Designing a minibinder against a carboxymuconolactone decarboxylase-like protein

An arginine in a target loop is the landmark of this site: it hydrogen bonds with the starting binder's backbone and lies against one of its phenylalanines. The target is a carboxymuconolactone decarboxylase-like domain-containing protein from Pseudomonadota, and the binder has 64 residues. All structures and outcomes here are computed predictions, untested by experiment.

Target: MERLKPLKPEELTPEQQEVHAAISSGPRGQVRGPLAMWLHRPGLANRAQALGQYCRYDSSLPPRLSELAILVMARTWMSEFEWWAHKPIALKAGVAEEVVEAIRTGQEPVFGNEDEQVIYEFLTVLHATRNVPDALYQRVMVVLGKDRVVDLVGLAGYYTLISMTINVFGVVPPDGSAPELAQA

Starting design: MDKEFFRDYESPAEVMKFFKKFLEENGYSIESIDYEELKALFEKLGFDKEELDFAAAFVFFGLN

This is the structural model for those sequences.
Amino acid sequence: MERLKPLKPEELTPEQQEVHAAISSGPRGQVRGPLAMWLHRPGLANRAQALGQYCRYDSSLPPRLSELAILVMARTWMSEFEWWAHKPIALKAGVAEEVVEAIRTGQEPVFGNEDEQVIYEFLTVLHATRNVPDALYQRVMVVLGKDRVVDLVGLAGYYTLISMTINVFGVVPPDGSAPELAQA
Amino acid sequence: MDKEFFRDYESPAEVMKFFKKFLEENGYSIESIDYEELKALFEKLGFDKEELDFAAAFVFFGLN
């Protein structure tokens, strides 16, 4: 059950209307989910959506890698709406079904691709220990390169903000589907 | 809707433009359509669950 209601069009302040119009007229085309929660604070909404736009469109990470990272973040935070939304996108972007299922259940995936493996290890270790050992850091830098490592950290931070927003405000999948992550 | 699009889309922004136009042509706004309306439209047009799930991700989560 949502703890915070999305704003109705007639409830928007002038500043909220301006941010809503800017987002709706742009490539997103709508204000739903986490963006609808942020819109209560238009200064936050405007800045967070810009970071999200960078992470999705201008990132050095190809969609296969960024969508994998997003699924790892959704599982880490047990963020059901984030998982629900990104699973079909990740599969389409080329993340293997077996990898997605392993992440969903908290099992270590078997990767056929070294770039996917180092992303999984990096994010898992970072979240388990709040740090990344030198050997893992060096390996990730060799496999991905510095630009992608910087973008990976940025994307993980953005989807932490997304996950916290979803979880705190109770944003749920619109199809009424059962929790996929809690059932693991 | 052309089912080949689901196999060959080039970018998330193109997917959003396509769904916005597609929904408008069928009498819906991407801003206001609900899930049951989207599901009913896709079933009427013969799309499968995977195609519906992909479309719903963009319509309800967007490019977040």
């Amino acid at each position: 059950m949502e703890r915070l209601k999305p704003l109705k069009p007639e409830e928007l302040t002038p500043e909220q209307q301006e941010v809503h119009a800017a987002i709706s007229s742009g490539p997103r085309g709508q204000v739903r989910g986490p963006l609808a929660m942020w819109l209560h604070r238009p200064g936050l909404a405007n800045r967070a959506q810009a970071l999200g736009q960078y992470c999705r469109y201008d990132s050095s990470l190809p969609p296969r890698l960024s969508e994998l990272a997003i699924l790892v973040m959704a599982r880490t935070w047990m963020s059901e709406f984030e998982w629900w939304a990104h699973k079909p996108i990740a599969l389409k972007a080329g993340v293997a079904e077996e990898v997605v299922e392993a992440i969903r259940t908290g099992q270590e995936p078997v990767f056929g691709n070294e770039d996917e493996q180092v992303i999984y290890e990096f994010l898992t270790v970072l979240h388990a220990t709040r740090n990344v050992p030198d050997a893992l850091y060096q390996r990730v830098m060799v496999v991905l390169g510095k630009d992608r490592v910087v973008d990976l950290v940025g994307l993980a931070g953005y989807y932490t903000l997304i996950s916290m927003t979803i979880n705190v405000f109770g944003v749920v999948p619109p199809d009424g589907s059962a929790p996929e992550l809690a059932q693991a | 809707m052309d089912k080949e699009f689901f196999r060959d889309y080039e970018s998330p922004a193109e997917v959003m433009k396509f769904f916005k136009k597609f929904l408008e042509e069928n009498g819906y706004s991407i801003e206001s359509i609900d899930y049951e309306e989207l599901k009913a439209l896709f079933e009427k047009l013969g799309f499968d669950k995977e195609e519906l799930d992909f479309a719903a991700a963009f319509v309800f989560f967007g490019l977040n």

That arginine is target Arg32. Residues belong to the binder unless marked as the target's. Each variant is compared with the parent, the best design so far, and only an improvement replaces it.

1. Tyr35 to His, Phe58 to Trp and Leu63 to Phe give a variant predicted to bind worse. His35 keeps target Asp175 but loses target Pro174, while Trp58 still meets target Ile89. Phe63 leaves target Tyr57 for target Gln30 and Leu35. Either loss could matter, but the substitutions cannot be separated.

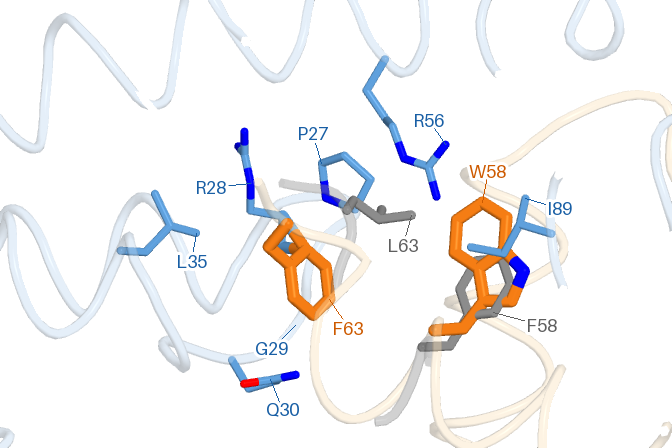
Leu63 to Phe and Phe58 to Trp, old side chains gray and new orange, with target Arg28, Gln30, Leu35 and Ile89 in blue. Each close-up shows one of several predicted models, with close polar atoms joined by dashes; the text counts only contacts that most of the models share.

2. Leu63 to Gly leaves predicted binding about the same. This loop position gives up packing against target Arg28 and Tyr57 and gains a backbone hydrogen bond to target Arg56, perhaps an even trade.

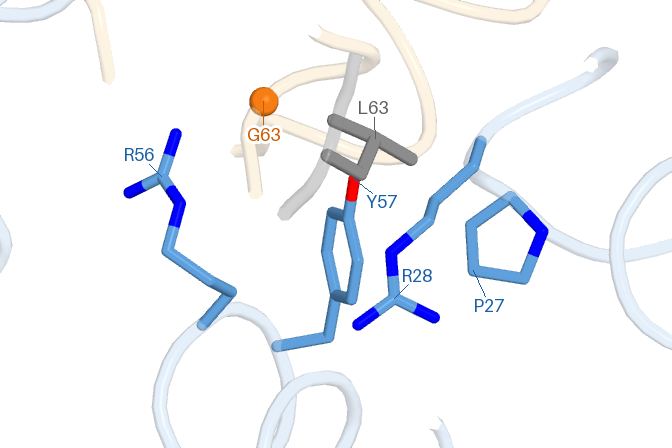
Leu63 to Gly, with target Arg28, Arg56 and Tyr57.

3. For Ile33 to Thr with Leu63 to Ile, the predicted effect is negative. Thr33 preserves the backbone bond to target Arg32. Ile63 moves from target Arg28 and Tyr57 to target Arg56 and Ile89, and Asn64 changes partners, so the branched side chain may position the tail less well.

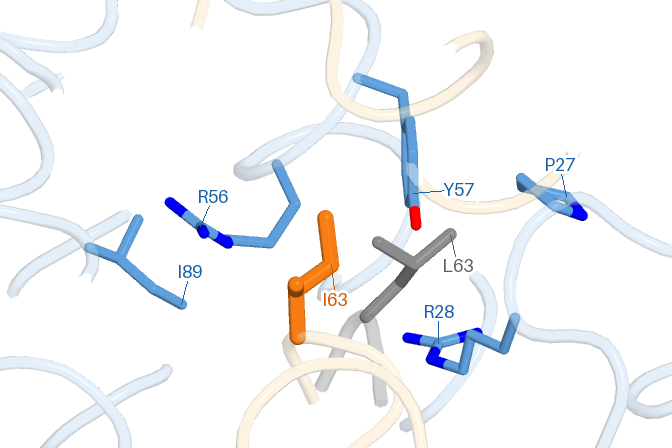
Leu63 to Ile, with target Arg28, Arg56, Tyr57 and Ile89.

4. With Asp8 to Ser, Ser32 to Thr and Phe61 to Asn, the variant is expected to be a stronger binder and becomes the parent. Ser8 and Thr32 only graze the target. In helix 4, Phe61 covered a patch including target Phe81, Glu82, Ala85 and His86; Asn61 stays against that alanine and hydrogen bonds to the histidine. An amide may suit this partly polar pocket better than a ring, though its contribution is not isolated.

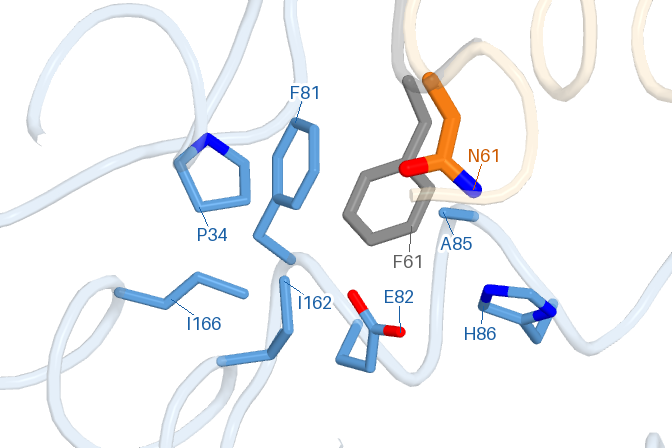
Phe61 to Asn, with target Phe81, Glu82, Ala85 and His86.

5. Changing Tyr9 to Asp and Glu31 to Asn is expected to make a weaker binder. Tyr9 lay across target Pro63, Ile89, Lys92 and Ala93, whereas Asp9 finds no lasting partner. Asn31 retains contact with target Gln30 and Arg32, making the lost ring the likelier cause.

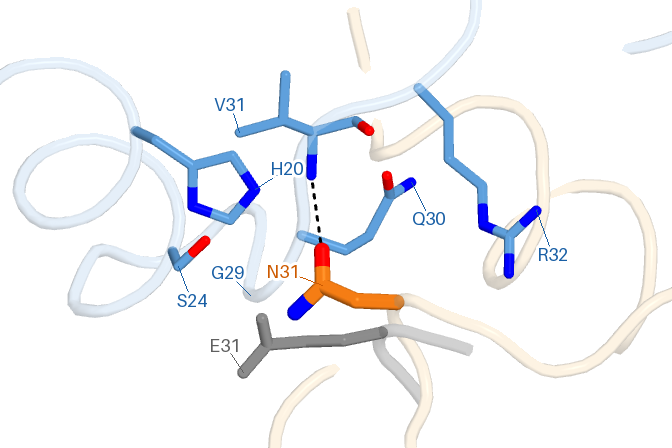
Glu31 to Asn, with target Gln30, Val31 and Arg32.

6. Ser29 to Asp with Leu63 to Gly has a positive predicted effect, and both are carried forward. Position 29 stays off the interface. Gly63 exchanges leucine's contacts with target Arg56, Tyr57, Ile89 and Tyr159 for a backbone bond to target Tyr57. Tyr9 and Pro12 now reach target Arg56, and Ala13 meets target Tyr57. Removing bulk may let them settle closer, but glycine was neutral in variant 2, so the newer parent or Asp29 probably matters.

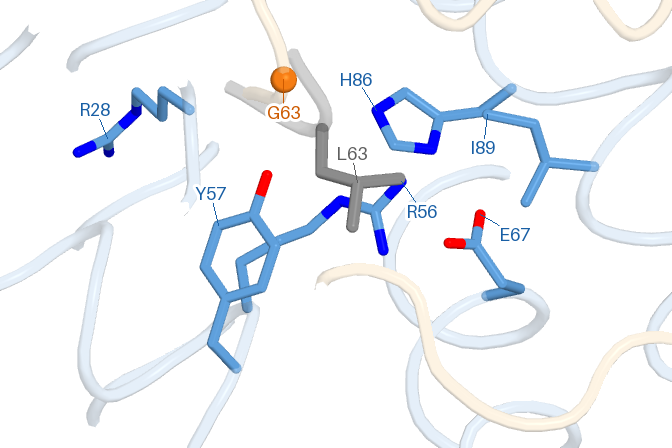
Leu63 to Gly, with target Arg56, Tyr57 and Ile89.

7. A variant with Phe6 to Met, Pro12 to Lys and Phe58 to Ala is predicted to bind far worse. Met6 lacks the backbone bond to target Lys92, and Ala58 no longer reaches target Ile89. Lys12 gains a salt bridge with target Glu67, but losing the aromatic side chains or the rigid proline may outweigh it.

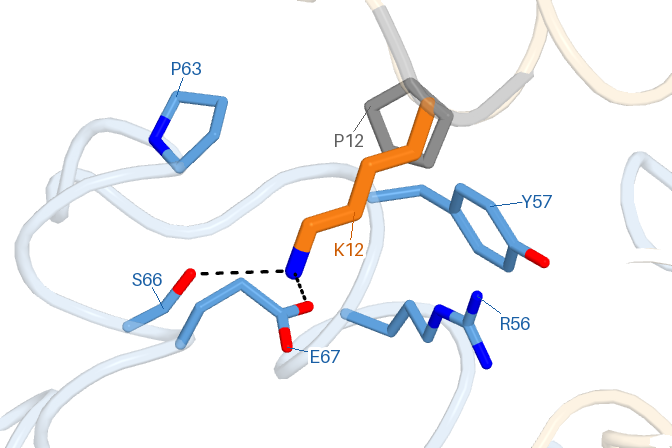
Pro12 to Lys, with target Arg56, Tyr57, Ser66 and Glu67.

8. Lys39 to Glu and Asp53 to Ala make little predicted difference. Position 39 has no stable target partner. Ala53 still rests on target Pro88 and removes a negative charge near target Asp175, a relief possibly offset by losing the salt bridge from Glu50 to target Lys92.

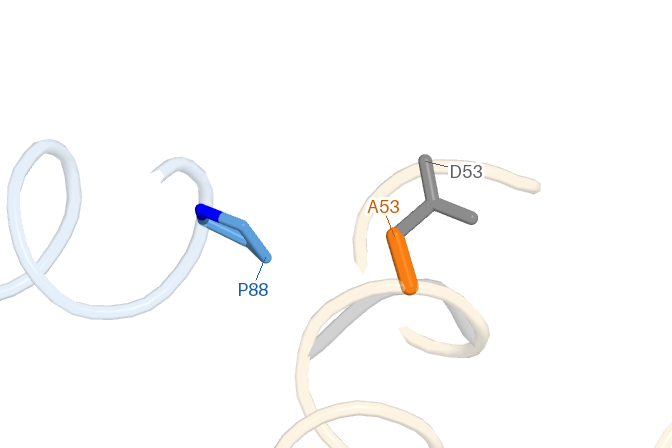
Asp53 to Ala, with target Pro88.

9. The predicted effect of Phe58 to Tyr with Gly63 to Leu is strongly negative. Tyr58 remains against target Ile89, while Leu63 touches target Tyr57 without glycine's backbone bond. Tyr9 loses target Arg56 and Ile89, suggesting that the added bulk displaces it.

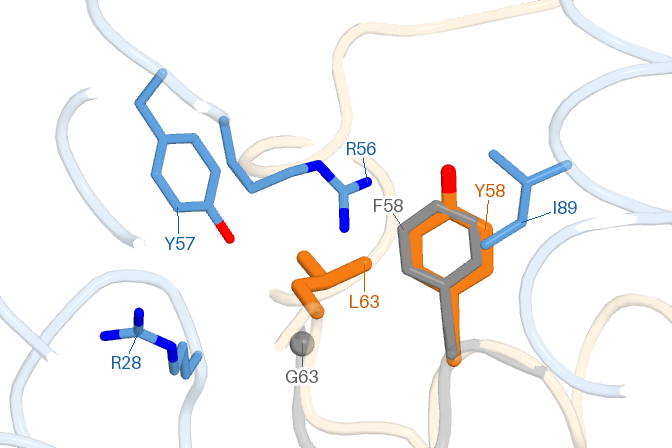
Gly63 to Leu and Phe58 to Tyr, with target Arg56, Tyr57 and Ile89.

10. With Lys21 to Glu, Asp34 to Glu and Asp53 to Ala, predicted binding is essentially unchanged. Neither new glutamate engages the target. As in variant 8, Ala53 keeps target Pro88, while the nearby like charge and Glu50's salt bridge both disappear.

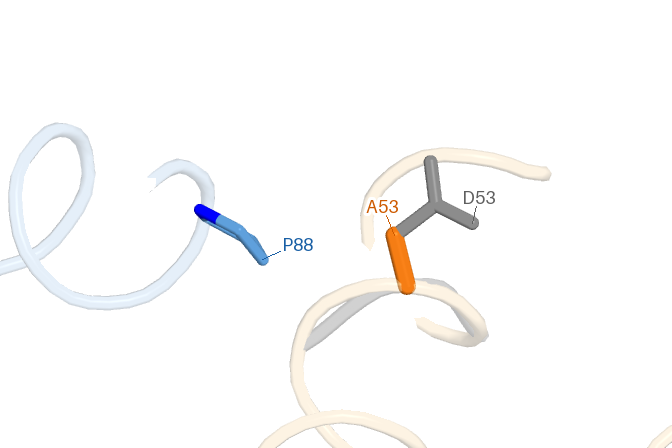
Asp53 to Ala, with target Pro88.

11. Lys20 to Tyr, Glu50 to Asp and Phe60 to Trp are expected to yield a weaker binder. Tyr20 adds a bond to the backbone of target Ser24, and Trp60 meets target Arg32, Trp84 and Pro174, as phenylalanine did. The shorter Asp50 loses the salt bridge to target Lys92. Neutral variants lost that too, so the larger rings may share responsibility.

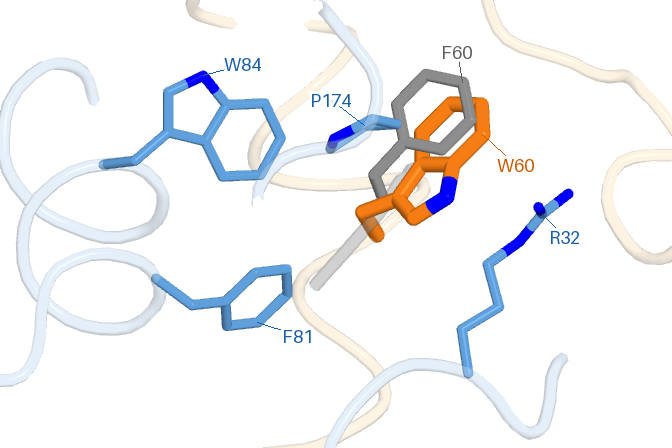
Phe60 to Trp, with target Arg32, Phe81, Trp84 and Pro174.

12. After Glu31 to Met, Thr32 to Asn and Ala56 to Ile, the design is predicted to bind much worse. Met31 still touches target Gln30 but loses hydrogen bonds to target His20, Val31 and Arg32, a plausible major cost. Asn32 remains peripheral, and Ile56 puts more bulk against target Trp84, which may also hurt.

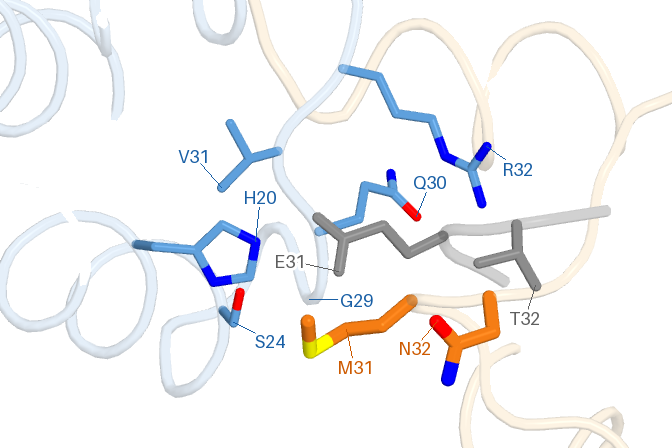
Glu31 to Met and Thr32 to Asn, with target His20, Gln30, Val31 and Arg32.

13. Pro12 to Arg with Val59 to Ile has a negative predicted effect. Ile59 keeps the backbone bond to target Gln30. Arg12, in helix 2, gains a salt bridge with target Glu67 but brings positive charge near target Arg56, which loses its bond to Tyr9. That bond also vanished in the Lys12 variant, suggesting long cations fit poorly here.

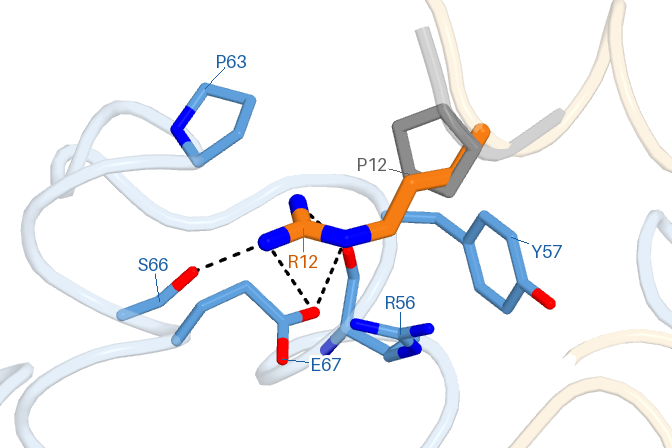
Pro12 to Arg, with target Arg56, Ser66 and Glu67.

14. Ser8 to Asp and Gly63 to Leu produce a design predicted to bind worse. Position 8 is out of contact either way. Leu63 regains target Arg56, Ile89 and Tyr159, but Tyr9 and Pro12 lose target Arg56. Leucine again seems to compete with its neighbors for space.

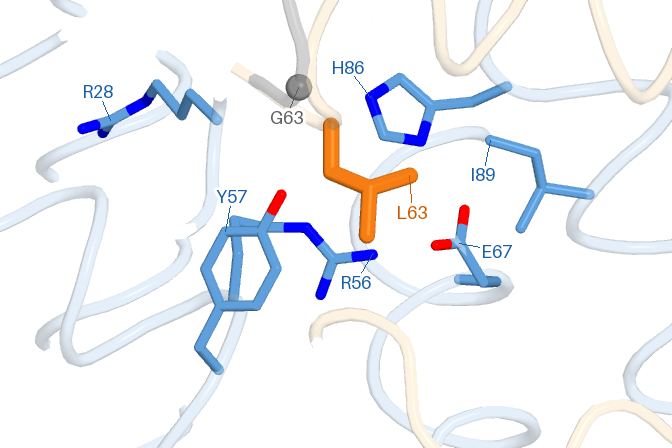
Gly63 to Leu, with target Arg56, Tyr57 and Ile89.

15. Ala57 to Gly alone is expected to give a stronger binder, which becomes the parent. Removing the methyl leaves only light contact with target Ala85 and Ile89, and Asp53 is no longer close to target Asp175. Helix 4 may sit more comfortably, but the contacts do not clearly explain the gain, since variants removing Asp53's charge were neutral.

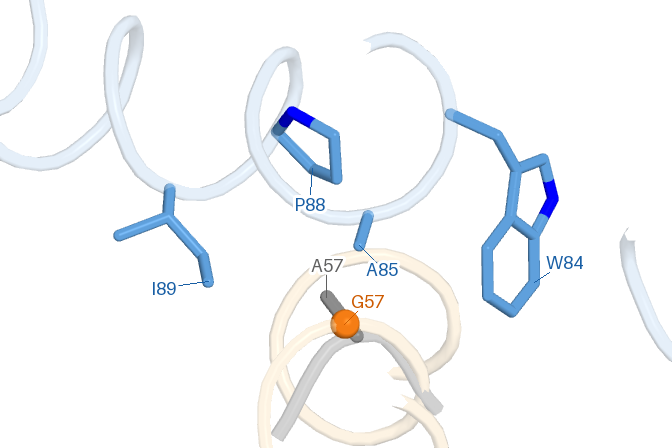
Ala57 to Gly, with target Ala85 and Ile89.

16. For Phe19 to Leu with Phe58 to Tyr, the predicted effect is about neutral. Position 19 stays outside the interface. Tyr58 keeps target Ile89 and adds a hydrogen bond to target Arg56, perhaps balanced by Tyr9 losing target Ile89.

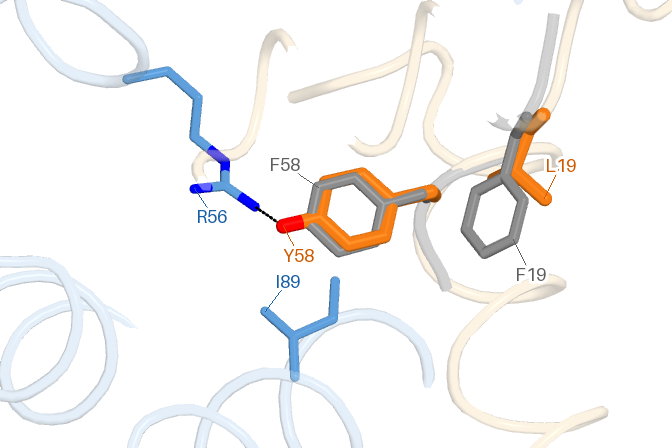
Phe58 to Tyr and Phe19 to Leu, with target Arg56 and Ile89.

17. Combining Phe6 to Tyr, Glu14 to Leu and Phe58 to Tyr has a negative predicted effect. Tyr6 leans on target Lys92 without the earlier backbone bond, and position 14 remains out of contact. Tyr58 meets target Ile89, this time without bonding to target Arg56. Tyr9 loses target Pro63 and Ile89, which may account for the decline.

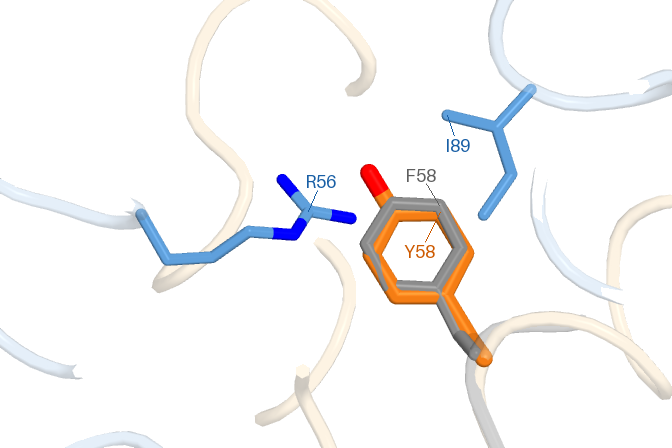
Phe58 to Tyr, with target Arg56 and Ile89.

The best design is variant 15, predicted to bind far better than the start, with a confidently modelled interface. It carries Asp8 to Ser, Ser29 to Asp, Ser32 to Thr, Ala57 to Gly, Phe61 to Asn and Leu63 to Gly.

Final design: MDKEFFRSYESPAEVMKFFKKFLEENGYDIETIDYEELKALFEKLGFDKEELDFAAGFVFNGGN

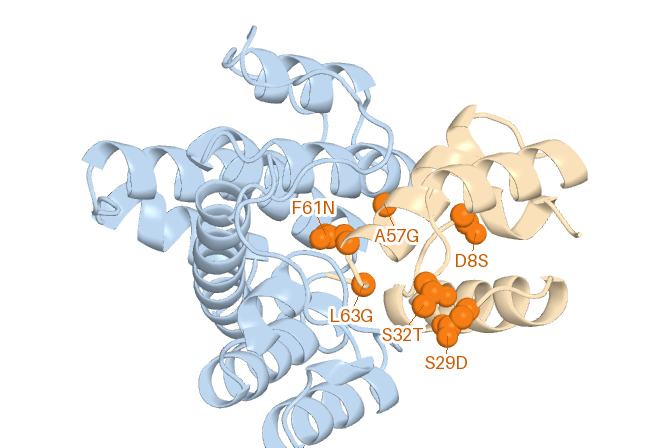
The final complex, target pale blue and binder pale orange, with side chains that differ from the start as orange spheres.

The predictions favor aromatic cover for target Ile89 and its surroundings, from Tyr9, Phe54 and Phe58, with Phe60 against target Arg32, Trp84 and Pro174. They favor polar side chains where the target offers hydrogen bonds: Glu31 at target His20 and Asn61 at target Glu82 and His86, alongside backbone bonds from Ile30, Glu31 and Ile33 to target Arg32. Glycine is preferred at 57 and, in the later designs, at 63, though only the gain at 57 is isolated. The models disfavor combinations that strip the rings from 9 or 58, make 31 nonpolar, put a long cation at 12, enlarge 56 or 60, or restore bulk at 63.